Mutational analysis of an antibody Fv designed against a thiol-disulfide isomerase

The starting design was an antibody Fv that sat against a mostly helical surface of its target, a thiol-disulfide isomerase from the FCB group of bacteria. All structures were predicted, and every binding outcome was computed from them rather than measured.

Target sequence: MVLFFSVSLLGCKSTSDNLSWKENLDEALKTAQLENKTVLVNFTGSDWCIWCKRLNEEVFSKPEFAEYAEKNLVLVKIDFPREKEQTQETKFYNQQLAAQYKIEGYPTIVLLRKDGSQLGVTGYQEGGATSYVQHLQSFK

Starting design: VH: EVQLQQSGAELVKPGASVKISCKASGYDFTDYYMNWVKQSRGKSLEWIGYIRPFPGLANYNQRFKGKATLTVDKSSSTAYIQLNSLTSEDSAVYYCARFDLREPTAMAYWGQGTSVTVSS VL: DIVMTQTTSSLSASLGDRVTISCRASQDIDDFLNWYQQKPDGTVKLLLYYTDRLQSGVPSRFSGSGSGTDYSLTISNLEPEDIATYYCQQLYNLVMTFGGGTKLEIK

The predicted pose of the binder on its target:
């Protein structure tokens, strides 16, 4: 008798696979205020941007980032695909946000305080997830 | 019913400042942005900027940076535009309009307009 | 800034007529174009959004078309209440710009 015990339910899935990436910044800011968290906005090109894919693989998919994010961040993904379809509503929203934050390249990571003020702007960094978390923490 | 009620007409002297209000009702004020639009006599409409009532951050047309300041008072569901260092070129009607970034309708609801006249 | 051009600044038509108002953008705006009606008293009302979508409460005699840089508003079966100035607006860029307006008079 093999018990598929709580251990496989508790430990089998990467927390990075279950991270909640919102698509609505205004909703994220309300959540950040209630939960006393920082907002991380990822302006990305999910199906063409090489550095965006590296950032995902080396950082956002890693348990070290997931642990930090669950306690400290509300995550927002603002995507600019080339092949994947988007609704007109999503295209409009994402374009207006890119204009608002003056996004000139991808990936661009915008950190916002819970009051919506800009804490910092960054992008891809070498060194993996633990180093990237320390990099994010360096913004005051 | 969504309503945007603006403050009354202003007659002001050059060099002064003026503050126009736009009181919103019929919706959750913090869920939508507020736009401001200028229309000079005999001219088209010009977008000034918009403000997020939460958290109170604004985004401006570069042409109006330094001229206009957008603010909100969430407790009274009121948006404001302040115009500084007024000249005759600031004489216009100023409109508030609700802005919904999530919907392509975007600017479906407008205030009635506030006339500002700058004269000596 | 994206320049929006309405080459016809005014036009006159009879009740029951069908009129078309043109709007040209200085670049492709990906159908992010709205139409507004401004009555003589200054009241501004959204008619159409995203090129061809009719705003709630707007009569079906108003319709829109276009793509890329060229857009139009059509009013069929003109009624007296249609006396107004009509503005296009692009919402593609942050600095949302308006056309110069087309004043419609009914004779």
């Amino acid at each position: 008798m093999v018990l598929f015990f709580s251990v496989s339910l508790l430990g089998c899935k990467s927390t990075s696979d279950n991270l909640s990436w919102k698509e609505n910044l205004d909703e994220a800011l309300k959540t950040a205020q209630l939960e006393n968290k920082t907002v991380l906005v990822n302006f990305t090109g999910s199906d063409w941007c090489i550095w965006c894919k590296r950032l995902n693989e080396e950082v956002f998919s890693k348990p070290e980032f997931a642990e930090y994010a669950e306690k400290n961040l509300v995550l927002v993904k603002i995507d600019f695909p080339r092949e994947k379809e988007q609704t007109q509503e999503t295209k409009f929203y994402n374009q207006q946000l890119a204009a608002q934050y003056k996004i000139e390249g991808y990936p661009t990571i915008v950190l916002l305080r819970k009051d919506g003020s800009q804490l910092g702007v960054t992008g891809y960094q070498e060194g993996g997830a633990t180093s990237y978390v320390q990099h994010l923490q360096s913004f005051k | 019913e969504v309503q945007l009620q603006q403050s009354g007409a202003e007659l002001v002297k050059p060099g002064a400042s003026v503050k126009i209000s736009c009181k919103a009702s019929g919706y959750d004020f913090t869920d939508y942005y507020m736009n401001w639009v200028k229309q000079s006599r005999g001219k088209s409409l010009e977008w000034i900027g918009y403000i997020r009532p939460f958290p109170g951050l604004a985004n401006y047309n570069q042409r109006f940076k330094g001229k206009a300041t957008l603010t909100v008072d969430k407790s009274s569901s009121t948006a404001y535009i302040q115009l500084n260092s007024l000249t005759s070129e600031d004489s216009a009607v100023y409109y508030c309009a609700r802005f919904d970034l999530r919907e392509p309708t975007a600017m479906a609801y407008w205030g009635q307009g506030t006339s500002v006249t700058v004269s000596s | 800034d994206i320049v929006m051009t309405q080459t016809t600044s005014s036009l006159s038509a009879s009740l029951g007529d069908r009129v078309t108002i043109s709007c040209r953008a200085s670049q492709d705006i990906d159908d992010f174009l709205n139409w507004y009606q401004q009555k003589p008293d200054g009241t501004v009302k959204l008619l159409l959004y995203y090129t061809d979508r009719l705003q709630s409460g707007v009569p079906s005699r108003f319709s829109g078309s276009g793509s890329g840089t060229d857009y139009s508003l059509t009013i069929s079966n003109l009624e007296p209440e249609d006396i107004a100035t009509y503005y296009c607006q692009q919402l593609y860029n942050l600095v949302m710009t308006f056309g110069g307006g087309t004043k419609l008079e009914i004779k």

Residues are numbered sequentially along each chain, not by an antibody scheme. Binder residues carry VH or VL, and all others belong to the target.

On one side of the site, VH D31 formed a salt bridge with target K30, VH Y33 hydrogen-bonded to D26, and VH R52 paired with D26 while hydrogen-bonding to Q100. VH F54 lay against L29, K30 and Q33, VH P55 against loop residues D115 and G116, and VH N59 against Q100. On the other side, VH F99, VL F32 and VL L91 gathered around target F92. Nearby, VH L101 met Y93, VL Y50 met Q88, and VL Y92 met Q95. VL D30 formed a salt bridge with K91, whereas VH E103 lay close to the like charge of E89. This design was the first baseline.

(1) According to the model, VH L101Y + VL F32W likely diminished binding. In the baseline, the leucine rested on target Y93 and the phenylalanine on K91 and F92. The variant could not be placed reliably, so its contacts were unknown. The larger rings may have fitted poorly against this helix, but neither mutation was tested alone.

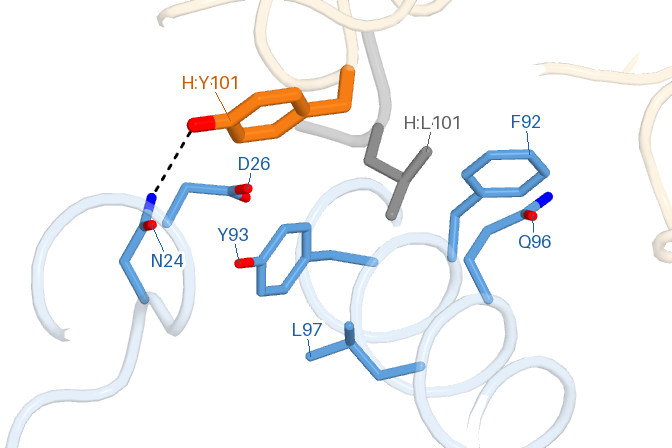
VH L101Y near target F92, Y93 and Q96, with the old side chain in gray, the new one in orange and target residues in blue. In every panel, a dashed line is a polar contact in that particular model; a bond that most other predictions lack is treated as absent in the text.

(2) Predicted binding strength for VH Y33F + VH P104T seemed far lower than for the baseline. Phenylalanine lacks the hydroxyl with which VH Y33 could bond to target D26, while VH P104 had no consistent contact to lose. The missing hydroxyl was a plausible cause, although no dependable pose emerged and replacing the proline could also have reshaped CDR-H3.

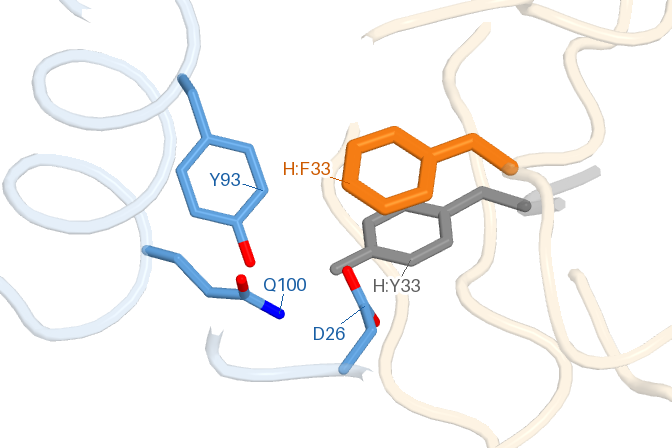
VH Y33F with target D26, Y93 and Q100.

(3) The computed affinity of the VH R52L + VL N93S variant decreased sharply. Leucine could reproduce neither the arginine's salt bridge to target D26 nor its hydrogen bond to Q100, whereas VL N93 had only grazed Q95 and Q96. This made the VH mutation the likelier cause, but the modelled complex was too uncertain to show what had mattered.

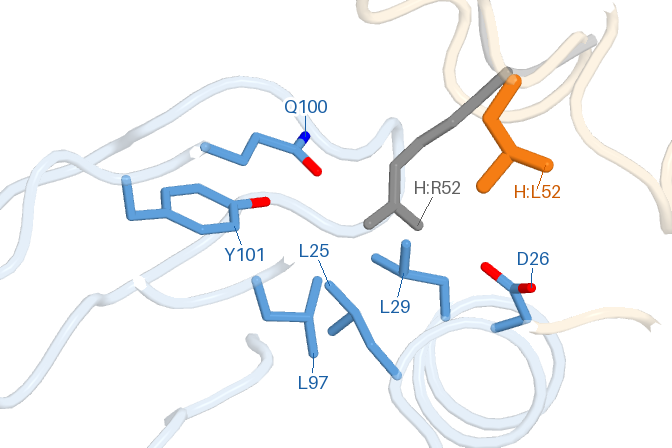
VH R52L among target residues including D26, L29 and Q100.

(4) After VH Y33R + VH L101Y, expected affinity was greatly reduced. The original residues had supplied a hydrogen bond to target D26 and packing against Y93. Arginine can in principle pair with aspartate, but no reliable structure supported such a pairing here. The variant shared VH L101Y with variant 1, and again its effect could not be separated. The starting design remained the baseline.

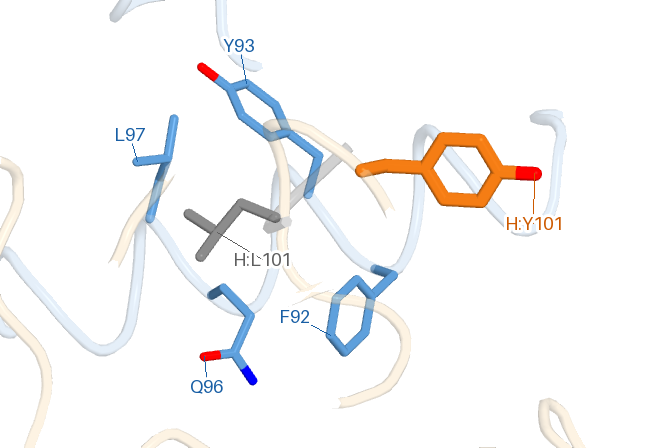
VH L101Y near target F92, Y93, Q96 and L97, with the variant superposed on the earlier design's pose.

(5) The model indicated that VH P104M + VL M96Y likely enhanced binding by a large margin. Neither original residue had engaged the target consistently. VH M104 now lay across target Q88, E89 and F92, and VL Y96 both packed against and hydrogen-bonded to target Q96. Elsewhere, VH Y50 gained a hydrogen bond to Q100 and VH E103 no longer sat close to E89, while VH P55 lost contact with G116 and VL F32 with K91. Bringing idle positions into the interface probably explained the gain, perhaps aided by less charge repulsion. This variant became the baseline.

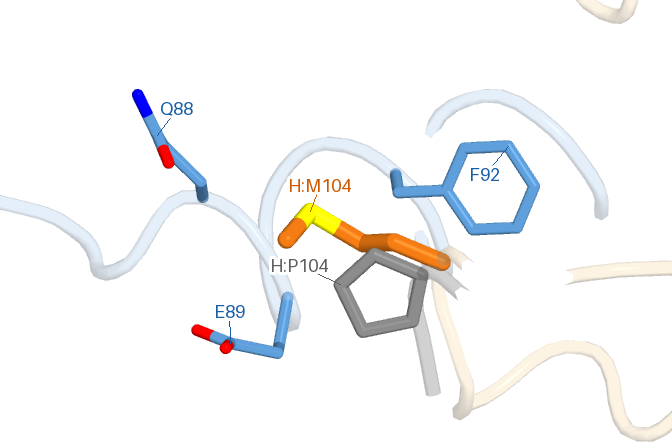
VH P104M with target Q88, E89 and F92.

(6) Modelled binding for VH R52F + VH P55T seemed stronger than for the baseline. VH F52 gave up the arginine's polar bonds and instead packed against target D26, while VH T55 kept the D115 contact and also reached G116. VH Y33 took over from VH Y50 in hydrogen-bonding to Q100. The salt bridge from VH R52 was thus dispensable, and a flat ring may have filled this space better than the leucine of variant 3, although the accompanying mutations and baselines differed. Both mutations were carried forward.

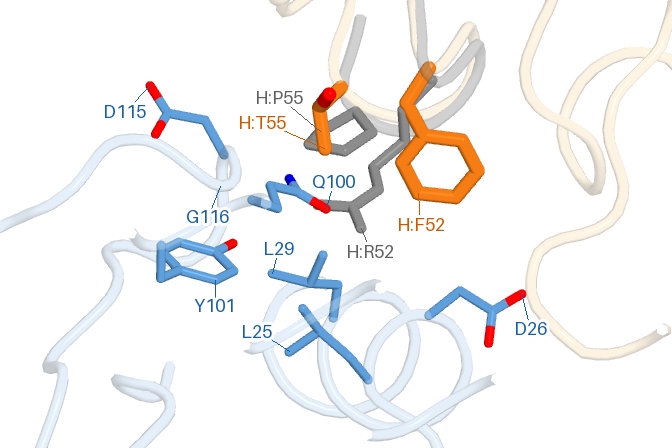
VH R52F + VH P55T near target D26, Q100, D115 and G116.

(7) The VL F32G + VL L91F variant's predicted affinity fell steeply. Both original side chains had pressed against target F92, and VL L91 also made a backbone hydrogen bond to Q96. No trustworthy pose was obtained. Removing a ring on one side of F92 and adding bulk on another may have spoiled the fit around it.

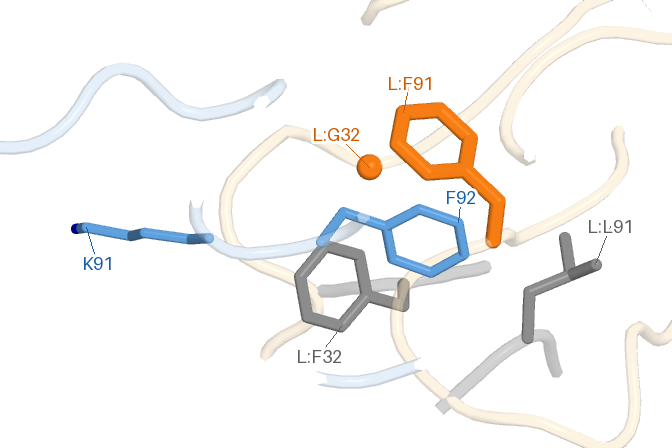
VL F32G + VL L91F with target K91 and F92.

(8) After VH Y50Q, computed affinity was essentially unchanged. Tyrosine and glutamine each made only glancing contact with target Q100, suggesting that the position contributed little in this baseline. The mutation was not retained.

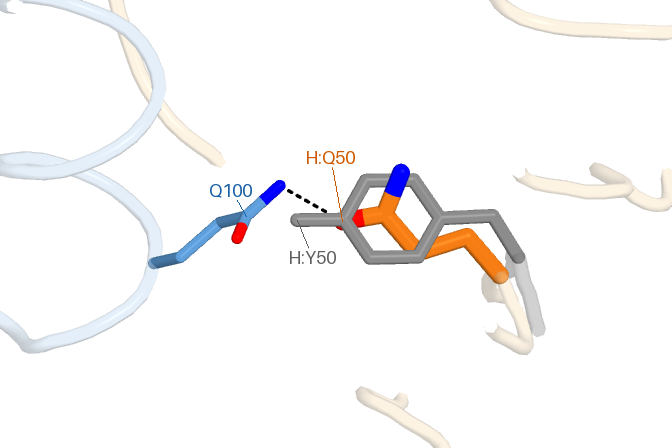
VH Y50Q beside target Q100.

(9) Judging by the model, VL Y96Q likely weakened binding. The tyrosine's packing and hydrogen bond with target Q96 disappeared, and the new side chain found no lasting partner. Glutamine can also form hydrogen bonds, so the ring's reach and surface probably mattered. This single mutation supported a role for VL Y96 in the gain seen in variant 5.

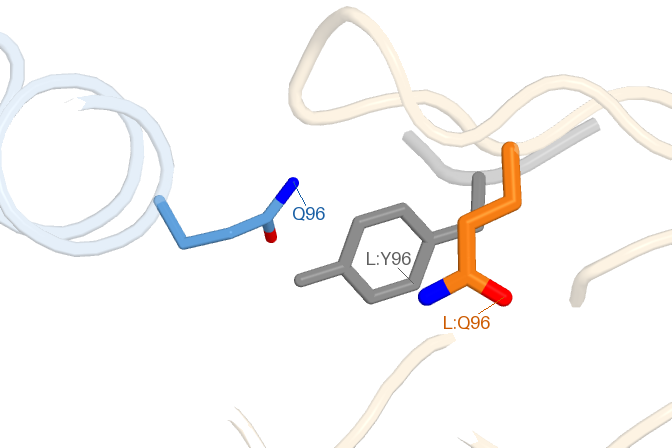
VL Y96Q beside target Q96.

(10) Predicted binding strength for VH Y50F + VH L57R seemed level with the baseline. VH F50 packed more fully against target Q100, but VH Y33 lost its hydrogen bond there, and these changes may have cancelled. VH R57 lay against G116 and S117 as the leucine had, with no salt bridge to show for its charge. Neither mutation was kept.

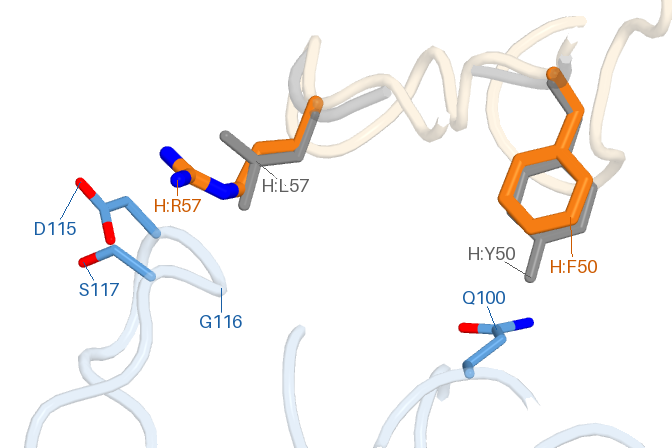
VH Y50F + VH L57R with target Q100, D115, G116 and S117.

(11) The modelled affinity of the VH N59E + VH L101N variant decreased greatly. VH E59 remained peripheral, brushing target Q100 and now K102, but VH N101 lost the leucine's contacts with Y93 and Q96. The rest of CDR-H3 also changed partners: VH R102 left Y93 and approached the like charge of K30, VH E103 moved onto Y93, and VH M104 exchanged Q88 and E89 for Q96. The short, polar asparagine may have failed to anchor the loop, although its effect was not isolated.

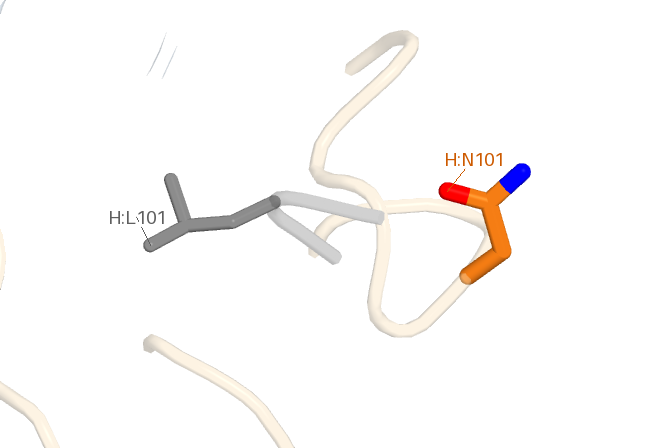
VH L101N with the old binder superposed on the new pose and no target residue near enough to be drawn.

(12) After VH M104V + VL F32Y, expected affinity was much reduced. The shorter, branched valine did not hold the methionine's contacts with target Q88, E89 and F92. VL Y32 stayed on F92 and added a hydrogen bond to the Q88 backbone. Farther away, VH T55 and VH L57 left the D115–S117 loop, the latter for target Y101, while VH D28 paired with K30 and VH L101 touched F92. Lost methionine packing was a plausible cause, but the tyrosine could also have shifted the Fv.

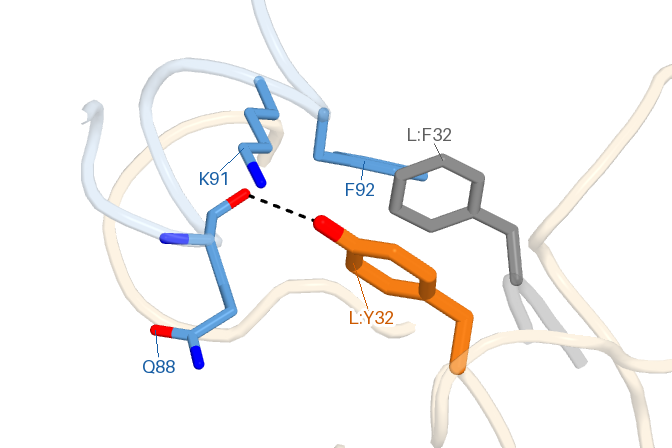
VL F32Y with target Q88, K91 and F92.

(13) In the model, VH R102K likely had no appreciable effect on binding. Lysine lay against target Y93 as arginine had, suggesting that either long, basic side chain could serve. The baseline kept arginine.

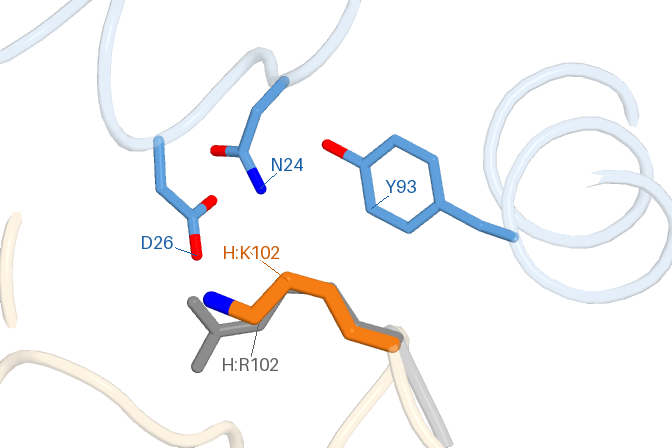
VH R102K with target N24, D26 and Y93.

(14) Computed binding for VH L57H seemed weaker than for the baseline. Leucine had covered target G116 and S117, whereas histidine touched only S117. Since arginine had preserved that coverage in variant 10, an aliphatic stretch may have followed this loop better than a rigid, polar ring.

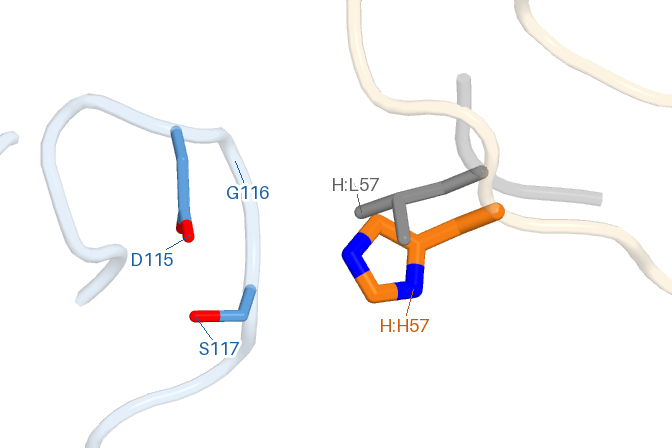
VH L57H with target D115, G116 and S117.

(15) The VL F32E + VL Y96N variant's predicted affinity dropped markedly. The mutations removed the rings that had met target F92 and Q96, and the variant had no well-defined placement. Glutamate was probably a poor partner for the nonpolar F92, and asparagine is even shorter than the glutamine that lost contact in variant 9.

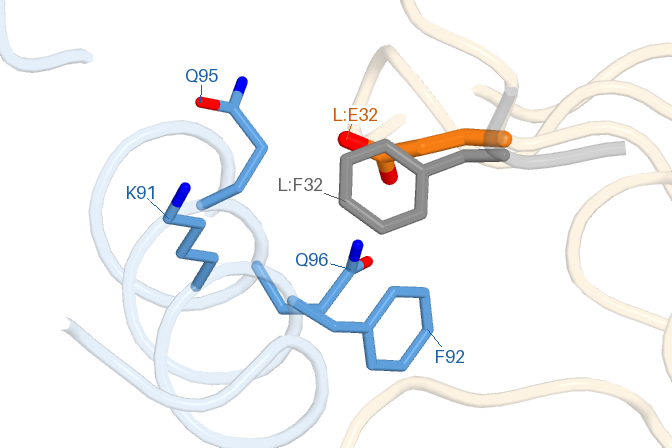
VL F32E near target K91, F92, Q95 and Q96, with the variant superposed on the earlier design's pose.

(16) After VH L101R, modelled affinity was improved. Arginine preserved the leucine's packing against target Y93 and Q96, and added a salt bridge to D26 and a hydrogen bond to Q100. VH Y33 switched its hydrogen bond from Q100 back to D26, and VL F32 gained contact with Q95. The arginine's aliphatic stem apparently stood in for leucine, while its charged tip reached the partners once held by VH R52. The mutation was retained.

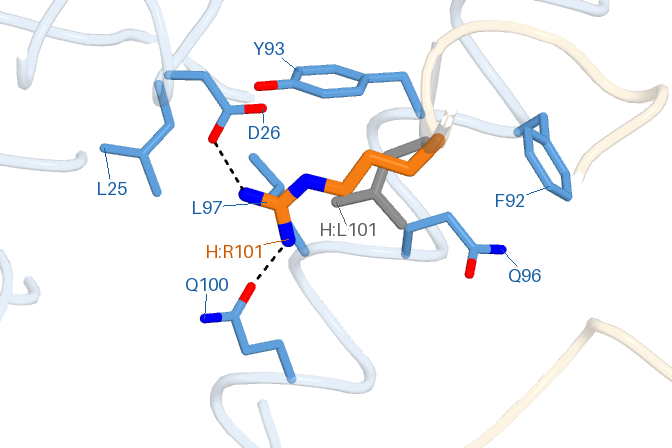
VH L101R among target residues including D26, Y93, Q96 and Q100.

Variant 16 was the best design overall, carrying VH R52F + VH P55T + VH L101R + VH P104M + VL M96Y. It was predicted to bind far better than the starting design, and its interface was modelled with confidence.

Final design: VH: EVQLQQSGAELVKPGASVKISCKASGYDFTDYYMNWVKQSRGKSLEWIGYIFPFTGLANYNQRFKGKATLTVDKSSSTAYIQLNSLTSEDSAVYYCARFDRREMTAMAYWGQGTSVTVSS VL: DIVMTQTTSSLSASLGDRVTISCRASQDIDDFLNWYQQKPDGTVKLLLYYTDRLQSGVPSRFSGSGSGTDYSLTISNLEPEDIATYYCQQLYNLVYTFGGGTKLEIK

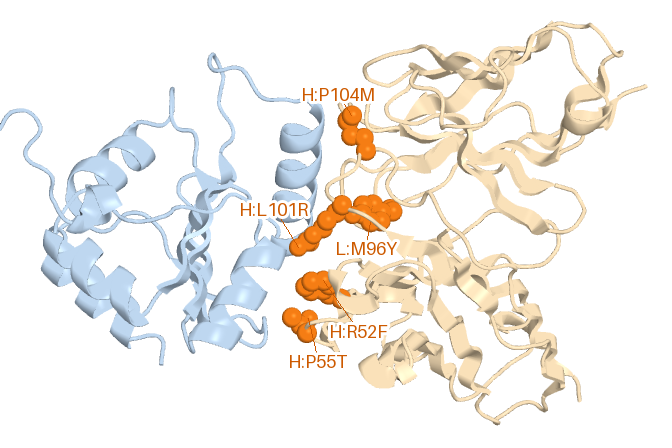
The final complex, with the target in pale blue, the binder in pale orange and side chains that differ from the start as orange spheres.

Overall, the predictions favored close packing along the target helix from Q88 to Q100. Around target F92, they favored phenylalanine at VL 32, leucine at VL 91 and a long, flexible methionine at VH 104, although these positions were only changed in paired mutations. Single mutations gave the clearest support to tyrosine at VL 96, facing target Q96, and arginine at VH 101, crossing Y93 to reach D26 and Q100. On the neighboring helix, the preferred design kept VH Y33 hydrogen-bonded to D26, VH D31 paired with K30, and aromatic rings at VH 52 and VH 54. VH T55 and VH L57 covered the D115–S117 loop, while VH 50 and VH 102 tolerated the substitutions tried.

The predictions disfavored shorter amides at VL 96 and histidine at VH 57. With less certainty about the individual mutations, they also argued against replacing VH Y33 or VL F32, enlarging VL L91, shortening VH M104, or placing leucine at VH 52 or tyrosine or asparagine at VH 101. Added charge was favored where the side chain preserved existing packing and also reached an oppositely charged partner.